Interviewer: What is the target, and where does the binder sit?

Designer: The target is CutA, a periplasmic divalent cation tolerance protein from Sphingomonadaceae. The site is mostly helical, with glutamates and arginines interspersed with hydrophobic residues. The binder is an antibody Fv. All the structures and outcomes we discuss are computed predictions about the interface, not measurements.

Interviewer: The target sequence is: MSEKIALVYTLFGSTEEARRVAMILIEEKLIVCANHLAPVVSQYLWEGELVEDQEHPSLFKTSDSNVAATMARLKELHGYDTPAILSWLADRAEPAFDNWVKAQLQRT

The starting heavy and light chains, each numbered sequentially, are: VH: EVQLVQSGAEVKKPGESLKISCKGSGYTRTSPNSGWVRQMPGKGLEWMGIIYSLNSVTRYSPSFQGQVTISADKSITTAYLQWSSLKASDTAMYYCAREDDSGQTSFGYWGQGTLVTVSS VL: DIVMTQTPLSSPVTLGQPASISCRSSQSFFPALLPLSLSWLQQRPGQPPRLLIYKASSRASGVPDRFSGSGAGTDFTLKISRVEAEDVGVYYCMQDMFRRITFGGGTKVEIK

Predicted complex (target, then binder):
């Protein structure tokens, strides 16, 4: 019945950028909250060479209906050519938290 | 080339309504956030409010909450600022400002301004 | 609300000499974040504002390198290394940490 909560995941080059992007998304009512996780070592190929970087992962919580807009906005704000931006649905949510999420995302 | 073109100068009487517009072109993205800024004669810049393009949510400065309405058309190419009942104290220059292409700066691009004069 | 205080209010400068404009935030709950949201605008006489500097120190496209921004925490500076006649106008700092957008009171740069 209730719209499901979605998690959106991406990584930033710094904690400061992650926190600023989260504040923008909250103010724009695209997400309700963010968790900024411990830094990770990222490994990937860049222009044919193996690169190892420190990155700062963040989890954003929103509604399923906001996922597309949130991912589009993250792509704009991120600055990378092809940032890793992923989402998935929470199968269930505790009812009081679920209600709080829906209340935070209501337009006014 | 990004351009913000505002509607022309207005001369109005107290109590009249007014809706001014700001049309953007030349963006690499289609839906930048749009805001409005007042500059009273000889004074500084005052933020009035902003409309978020992706969900049409508006935010107003407390000084302007309930005093004006900010809106945009469906494509968000044109943003509007409107008064239901103008006062003489609304005489000012009104600028639209929009997000830069990266979304990093809320007011990266500015319109030419619309002079609104309200006198009896 | 974050109040942005600029000094000086007026900066008369001899052509070719430097100018320096300060902007201070009234408080910062997030001092590491404010530089990412701090911009400088130029308003020449009779013209709309124009973005000069964003993220405290990055020059906008087309802005001459005689303009530089610096600062951290709550204290920021705009410098013009050699003032030219076309630099006459009012300069504003602006913060846009999306709870509220606020402007400094402005600094008038003029040729003496």
């Amino acid at each position: 019945m209730s719209e499901k909560i979605a998690l959106v995941y991406t990584l930033f080059g710094s904690t400061e950028e992650a926190r600023r992007v989260a504040m923008i998304l909250i103010e724009e009512k695209l997400i309700v909250c963010a968790n900024h996780l411990a830094p990770v070592v990222s490994q990937y190929l860049w222009e044919g060479e193996l690169v190892e970087d420190q990155e700062h992962p963040s989890l954003f919580k929103t509604s399923d209906s906001n996922v597309a807009a949130t991912m589009a906005r993250l792509k704009e704000l991120h600055g990378y050519d092809t940032p890793a931006i992923l989402s998935w649905l929470a199968d269930r949510a505790e009812p009081a938290f679920d209600n709080w999420v829906k209340a935070q995302l209501q337009r006014t | 080339e990004v351009q913000l073109v505002q509607s022309g100068a207005e001369v109005k009487k107290p109590g009249e309504s007014l809706k001014i517009s700001c049309k953007g072109s030349g963006y690499t993205r289609t839906s930048p956030n749009s805001g409005w800024v007042r500059q009273m004669p000889g004074k500084g810049l005052e933020w009035m409010g902003i409309i978020y393009s992706l969900n049409s949510v508006t935010r107003y400065s407390p000084s302007f909450q309930g005093q004006v309405t900010i809106s945009a058309d469906k494509s968000i190419t044109t943003a509007y600022l409107q008064w239901s009942s103008l006062k003489a104290s609304d005489t000012a220059m009104y600028y639209c400002a929009r997000e830069d292409d990266s979304g990093q700066t809320s007011f990266g691009y500015w319109g030419q301004g619309t002079l609104v004069t309200v006198s009896s | 609300d974050i109040v942005m205080t600029q000094t000086p209010l007026s900066s008369p400068v001899t052509l070719g000499q430097p100018a320096s404009i300060s902007c201070r935030s009234s408080q910062s709950f997030f001092p590491a974040l404010l530089p990412l949201s701090l911009s400088w605008l130029q308003q020449r006489p009779g013209q709309p504002p124009r973005l000069l500097i964003y993220k405290a120190s990055s020059r906008a496209s087309g802005v001459p390198d005689r303009f530089s921004g610096s600062g951290a925490g709550t204290d920021f500076t705009l410098k013009i290394s050699r003032v030219e006649a076309e630099d006459v106008g009012v300069y504003y700092c602006m913060q846009d940490m999306f709870r509220r957008i606020t402007f400094g009171g402005g600094t008038k740069v003029e040729i003496k």

Where does a mutant with heavy N33K and light F98L land relative to this parent sequence?

Designer: Far below it in predicted binding. Heavy N33 hydrogen-bonds to target E28, while light F98 only grazes target E27. The mutant cannot be placed reliably, so its contacts are unknown. Lysine might seem suited to a glutamate, but it could be too long here, and either mutation may be responsible.

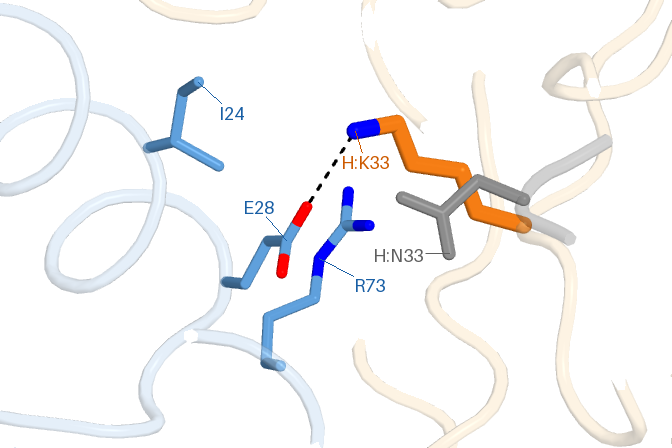
Heavy N33K is shown near target I24, E28 and R73, with the old side chain gray, the new one orange and target residues blue. In every panel, a dashed line is a polar contact in that particular model; a bond that most other predictions lack is treated as absent in the text.

Interviewer: Is heavy G103W beneficial, detrimental or neutral?

Designer: Strongly detrimental, by prediction. This glycine in CDR-H3 lightly brushes target R73 and L77, and with tryptophan no dependable binding arrangement emerges. The loop probably lacks room for a large ring, or needs a backbone shape that glycine allows.

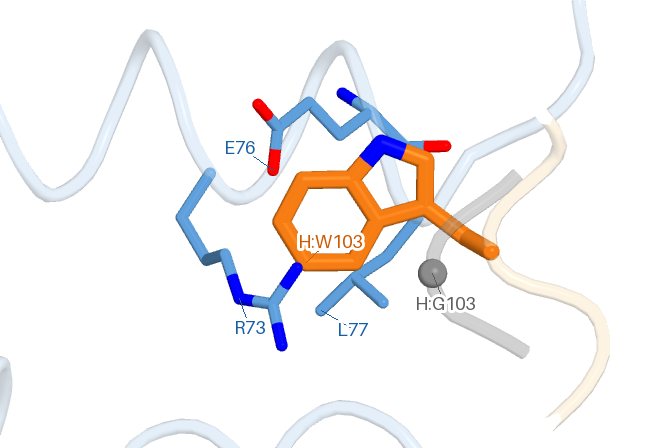
Heavy G103W is laid onto the parent's pose beside target R73, E76 and L77.

Interviewer: What does light F30W do to binding?

Designer: Predicted binding becomes weaker. The CDR-L1 phenylalanine rests against target M23, a favorable pairing of aromatic ring and methionine. The mutant's placement is uncertain, so I can only suggest that the larger ring fits that space less well.

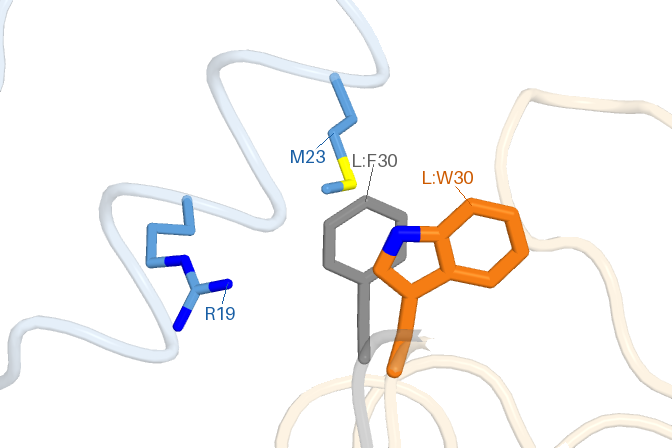
Light F30W appears with target R19 and M23.

Interviewer: Does heavy N55T leave binding intact?

Designer: Yes, and predicted binding improves greatly. In CDR-H2, the asparagine hydrogen-bonds to the backbone of target E28, and its own backbone bonds to target R107. Threonine keeps the first bond and replaces the second with packing against target K29, L30 and R107. Having both a hydroxyl and a methyl probably lets it bond and pack at once, outweighing a lost bond from heavy Q104 to the backbone of target L77. This becomes the parent sequence.

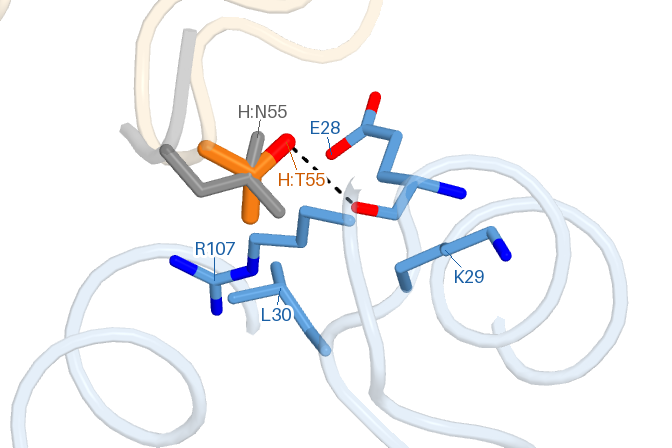
Heavy N55T is shown among target E28, K29, L30 and R107.

Interviewer: Is heavy Y52A likely to gain or lose affinity?

Designer: It is expected to lose affinity. The CDR-H2 tyrosine hydrogen-bonds to target E27 and lies against both E27 and E28. Alanine retains only the E28 packing, and light M97 loses contact with target M23. A new salt bridge from light R99 to target E28 apparently cannot compensate.

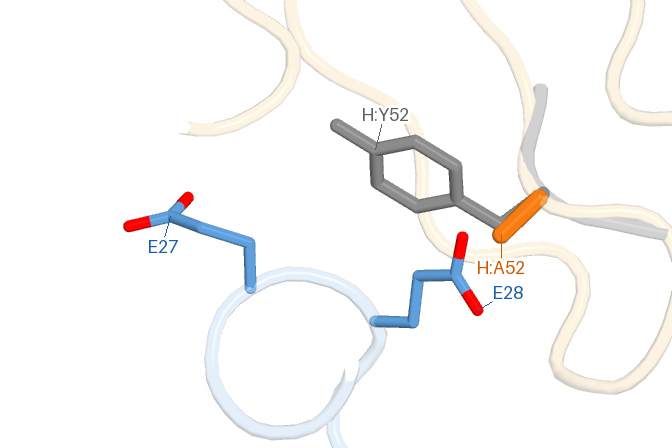
Heavy Y52A is shown beside target E27 and E28.

Interviewer: Where does heavy S102P land relative to the parent sequence?

Designer: Below it, in the predictions. The CDR-H3 serine skims target E76 and L77, whereas proline packs against E76. Heavy G103 also gains a backbone hydrogen bond with target E76, and heavy T105 bonds to target R20. These added contacts do not explain the decline, though proline might strain the loop.

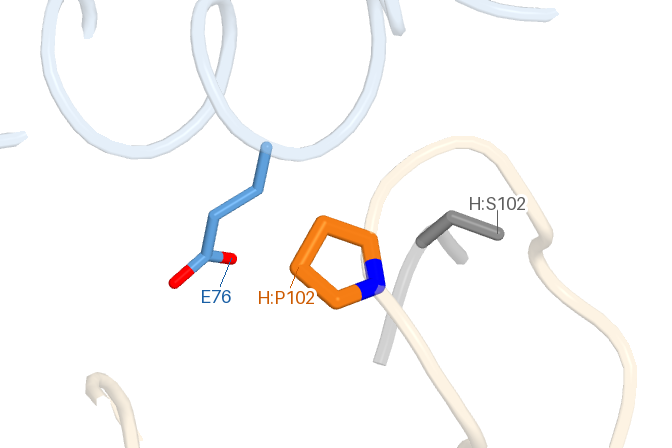
Heavy S102P appears next to target E76.

Interviewer: Which label fits heavy Y52N: beneficial, detrimental or neutral?

Designer: Detrimental, with a large predicted loss. Tyrosine's contacts with target E27 and E28 give way to a complex too uncertain to interpret. Together with alanine, this suggests that the ring's reach and surface matter. Asparagine may fare worse because it buries a polar group without reaching a partner.

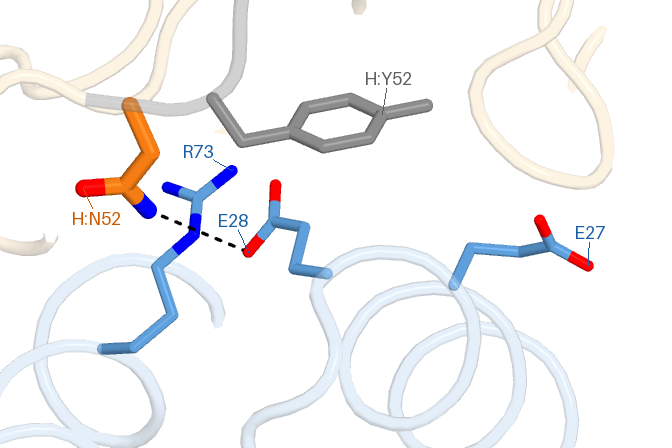
Heavy Y52N is shown with target E27, E28 and R73.

Interviewer: What consequence do heavy E99D and light R99G have together?

Designer: Modelled binding weakens. In CDR-H3, aspartate keeps the salt bridge to target R73 and no longer crowds the like charges of target E28 and E76. Light position 99 has only marginal contact with target E27 either way. Heavy R59, G103 and Q104 gain hydrogen bonds, while light M97 comes off target M23. That lost packing may matter, but neither mutation can be singled out.

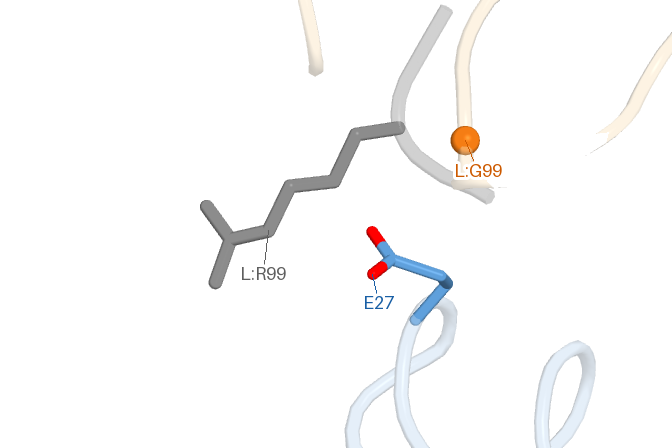
Light R99G is shown near target E27.

Interviewer: Do heavy E99R and heavy S102F leave binding intact?

Designer: No, they are predicted to impair it severely. In the parent, heavy E99 pairs with target R73, and heavy S102 just reaches target E76 and L77. The mutant has no trustworthy placement. Arginine could repel R73, phenylalanine could crowd the helix, or both.

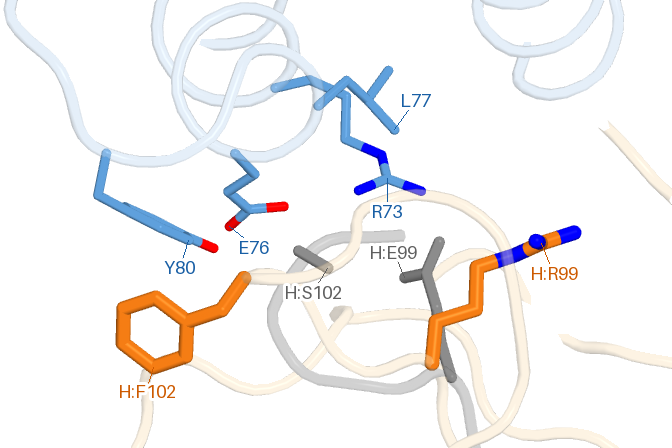
Heavy E99R and heavy S102F appear with target R73, E76, L77 and Y80.

Interviewer: Would you expect heavy V57E to gain or lose affinity?

Designer: The prediction is a large loss. This CDR-H2 valine nestles against target K29 and R107, and the mutant's contacts cannot be assigned. Although both neighbors are positive, their side chains also have hydrocarbon stems. Valine probably uses those, while glutamate might shed water without finding a good salt bridge.

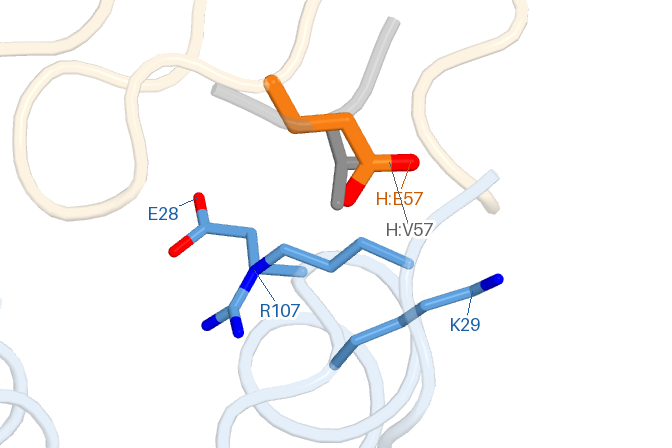
Heavy V57E is shown beside target E28, K29 and R107.

Interviewer: How does light A32D with light S37F compare with the parent sequence?

Designer: It lands above it in predicted binding. Both positions are in CDR-L1. Alanine hardly meets target E16, whereas aspartate forms a salt bridge with target R19, despite E16's nearby negative charge. Serine has no consistent contact, whereas phenylalanine lies against target R20 and M23. Light K55 also gains packing against R20. Charge pairing and added surface may both help, and both mutations enter the parent sequence.

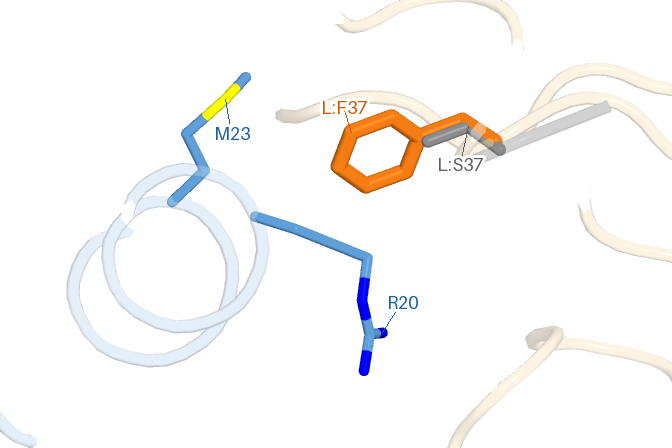
Light S37F appears with target R20 and M23.

Interviewer: Would you call light L33Y beneficial, detrimental or neutral?

Designer: Highly detrimental to computed binding. The CDR-L1 leucine packs against target E16 and R19. Tyrosine keeps the R19 packing and adds a hydrogen bond there, but leaves E16. The salt bridge from light D32 to R19 disappears, as does light K55's packing against target R20, although heavy T55 picks up target K29. The larger residue seems to gain its bond at its neighbors' expense.

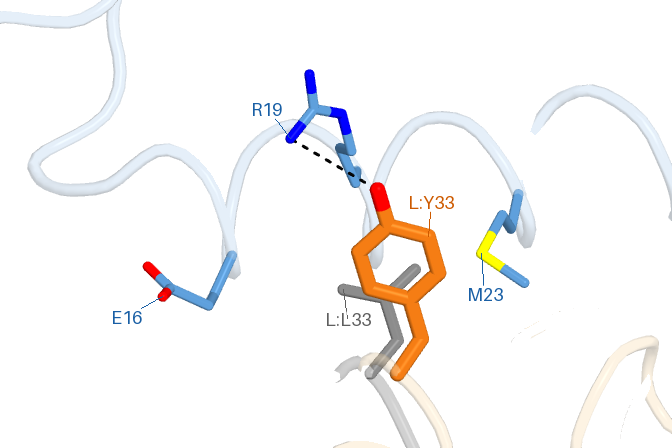
Light L33Y is shown near target E16, R19 and M23.

Interviewer: How does heavy S106K affect binding?

Designer: Binding is predicted to become stronger. The CDR-H3 serine makes no lasting target contact, but lysine reaches target E27 and forms a salt bridge. Heavy R59 also gains a hydrogen bond to that glutamate's backbone. Length and positive charge together plausibly explain the gain, and the mutation joins the parent sequence.

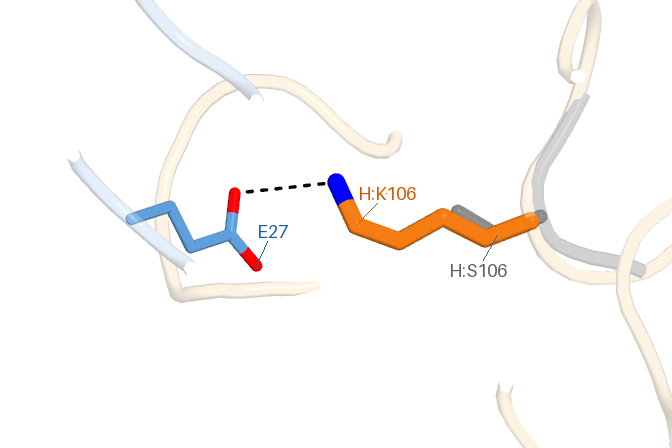
Heavy S106K is shown next to target E27.

Interviewer: Does binding hold up with heavy E99W and light F37E?

Designer: No, predicted binding falls sharply. Heavy E99 supplies the salt bridge to target R73, and light F37 covers target R20 and M23. No reliable complex emerges for the mutant. Replacing an acid with a ring and a ring with an acid could spoil both patches, but their shares of the loss are unknown.

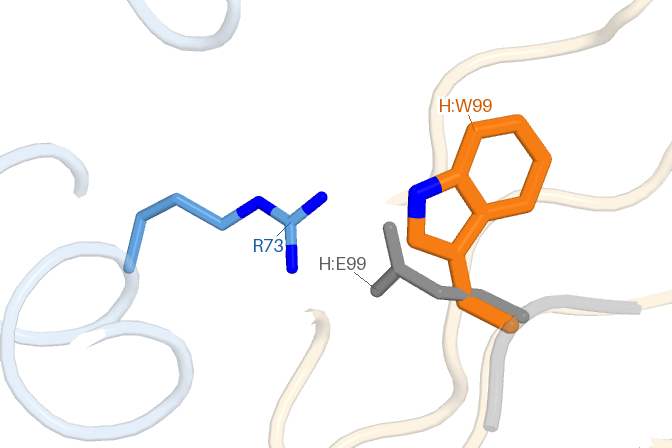
Heavy E99W is laid onto the parent's pose near target R73.

Interviewer: Is affinity likely to rise or fall with heavy N33M?

Designer: It is expected to fall. The CDR-H1 asparagine hydrogen-bonds to target E28, while methionine finds no stable contact. A short polar side chain seems to suit this spot, which also fits the earlier double mutant containing lysine here.

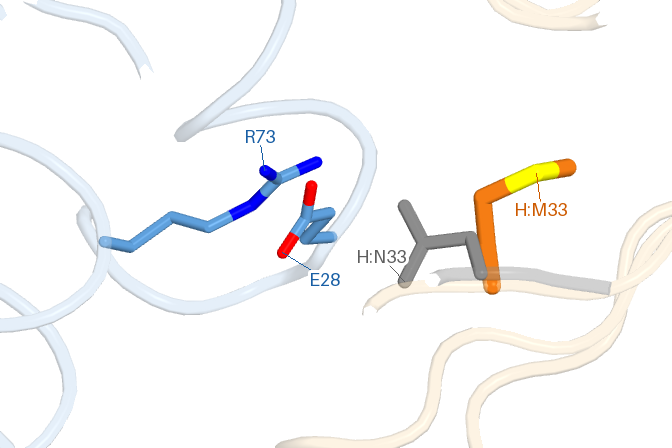
Heavy N33M appears with target E28 and R73.

Interviewer: Where does light F98L land on its own?

Designer: Below the parent sequence, by prediction. In this parent, the CDR-L3 ring spans target M23, I26 and E27, while leucine reaches only M23. Heavy K106 loses its salt bridge to E27, and light R99 its backbone hydrogen bond to it. Heavy R59 gains a salt bridge to E27 but sits near positive target K29, and light F30 gains M23 packing. The broad ring may help organize the contacts around E27.

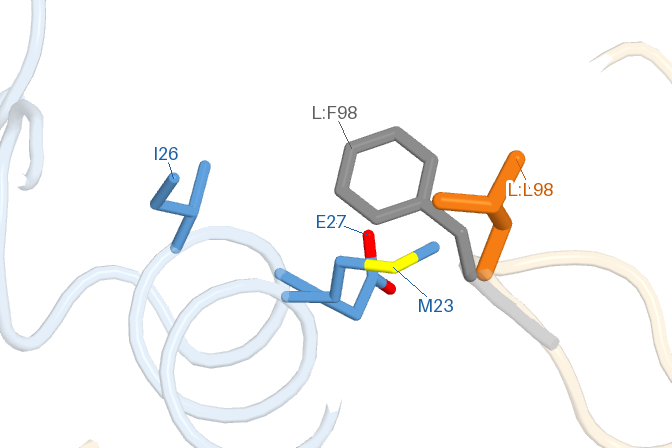
Light F98L is shown beside target M23, I26 and E27.

Interviewer: How would you label heavy S31R with heavy T55V?

Designer: Detrimental to predicted binding. The CDR-H1 serine grazes target E76, and arginine finds no steady partner. Valine preserves threonine's packing against target L30 and R107 but lacks the hydroxyl that bonds to the backbone of target E28. Heavy R59 also loses its bond to target E27's backbone, while light F30 gains contact with target M23. The missing hydroxyl is a plausible cause, though the arginine may contribute.

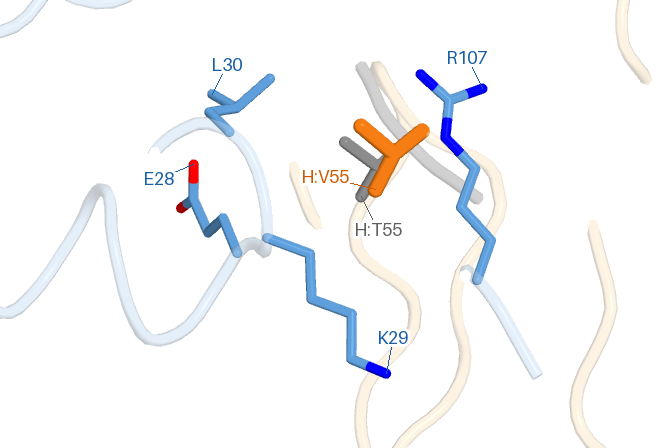
Heavy T55V is shown among target E28, K29, L30 and R107.

Interviewer: Which sequence ranks highest overall?

Designer: The one carrying heavy N55T and S106K with light A32D and S37F. Its predicted binding is far better than the starting design's, and its interface is modelled with confidence.

Its sequence is: VH: EVQLVQSGAEVKKPGESLKISCKGSGYTRTSPNSGWVRQMPGKGLEWMGIIYSLTSVTRYSPSFQGQVTISADKSITTAYLQWSSLKASDTAMYYCAREDDSGQTKFGYWGQGTLVTVSS VL: DIVMTQTPLSSPVTLGQPASISCRSSQSFFPDLLPLFLSWLQQRPGQPPRLLIYKASSRASGVPDRFSGSGAGTDFTLKISRVEAEDVGVYYCMQDMFRRITFGGGTKVEIK

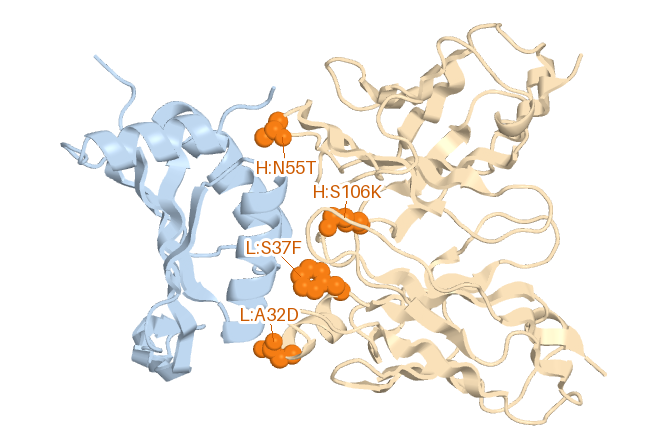
The whole final complex is shown with the target pale blue, the binder pale orange and the side chains that differ from the start as orange spheres.

Interviewer: What does this target want from a binder?

Designer: The predictions favor hydrophobic packing bordered by well-placed charges. On the light chain, that means phenylalanines at 37 and 98 around target M23, leucine at 33 against target E16 and R19, and an acid at 32 facing R19, though the gains at 32 and 37 are seen only together.

On the heavy chain, they favor tyrosine at 52 and lysine at 106 for target E27, and asparagine at 33 for target E28. Threonine at 55 and valine at 57 suit the adjoining target loops. Glutamate at 99 pairs with target R73, although the evidence for keeping it comes from double mutants.

They disfavor extra bulk at heavy 103 and light 30 or 33, proline at heavy 102, an acid at heavy 57, and removing the rings at heavy 52 or light 98. Across this site, a new contact appears most useful when the surrounding packing and charge pairs survive it.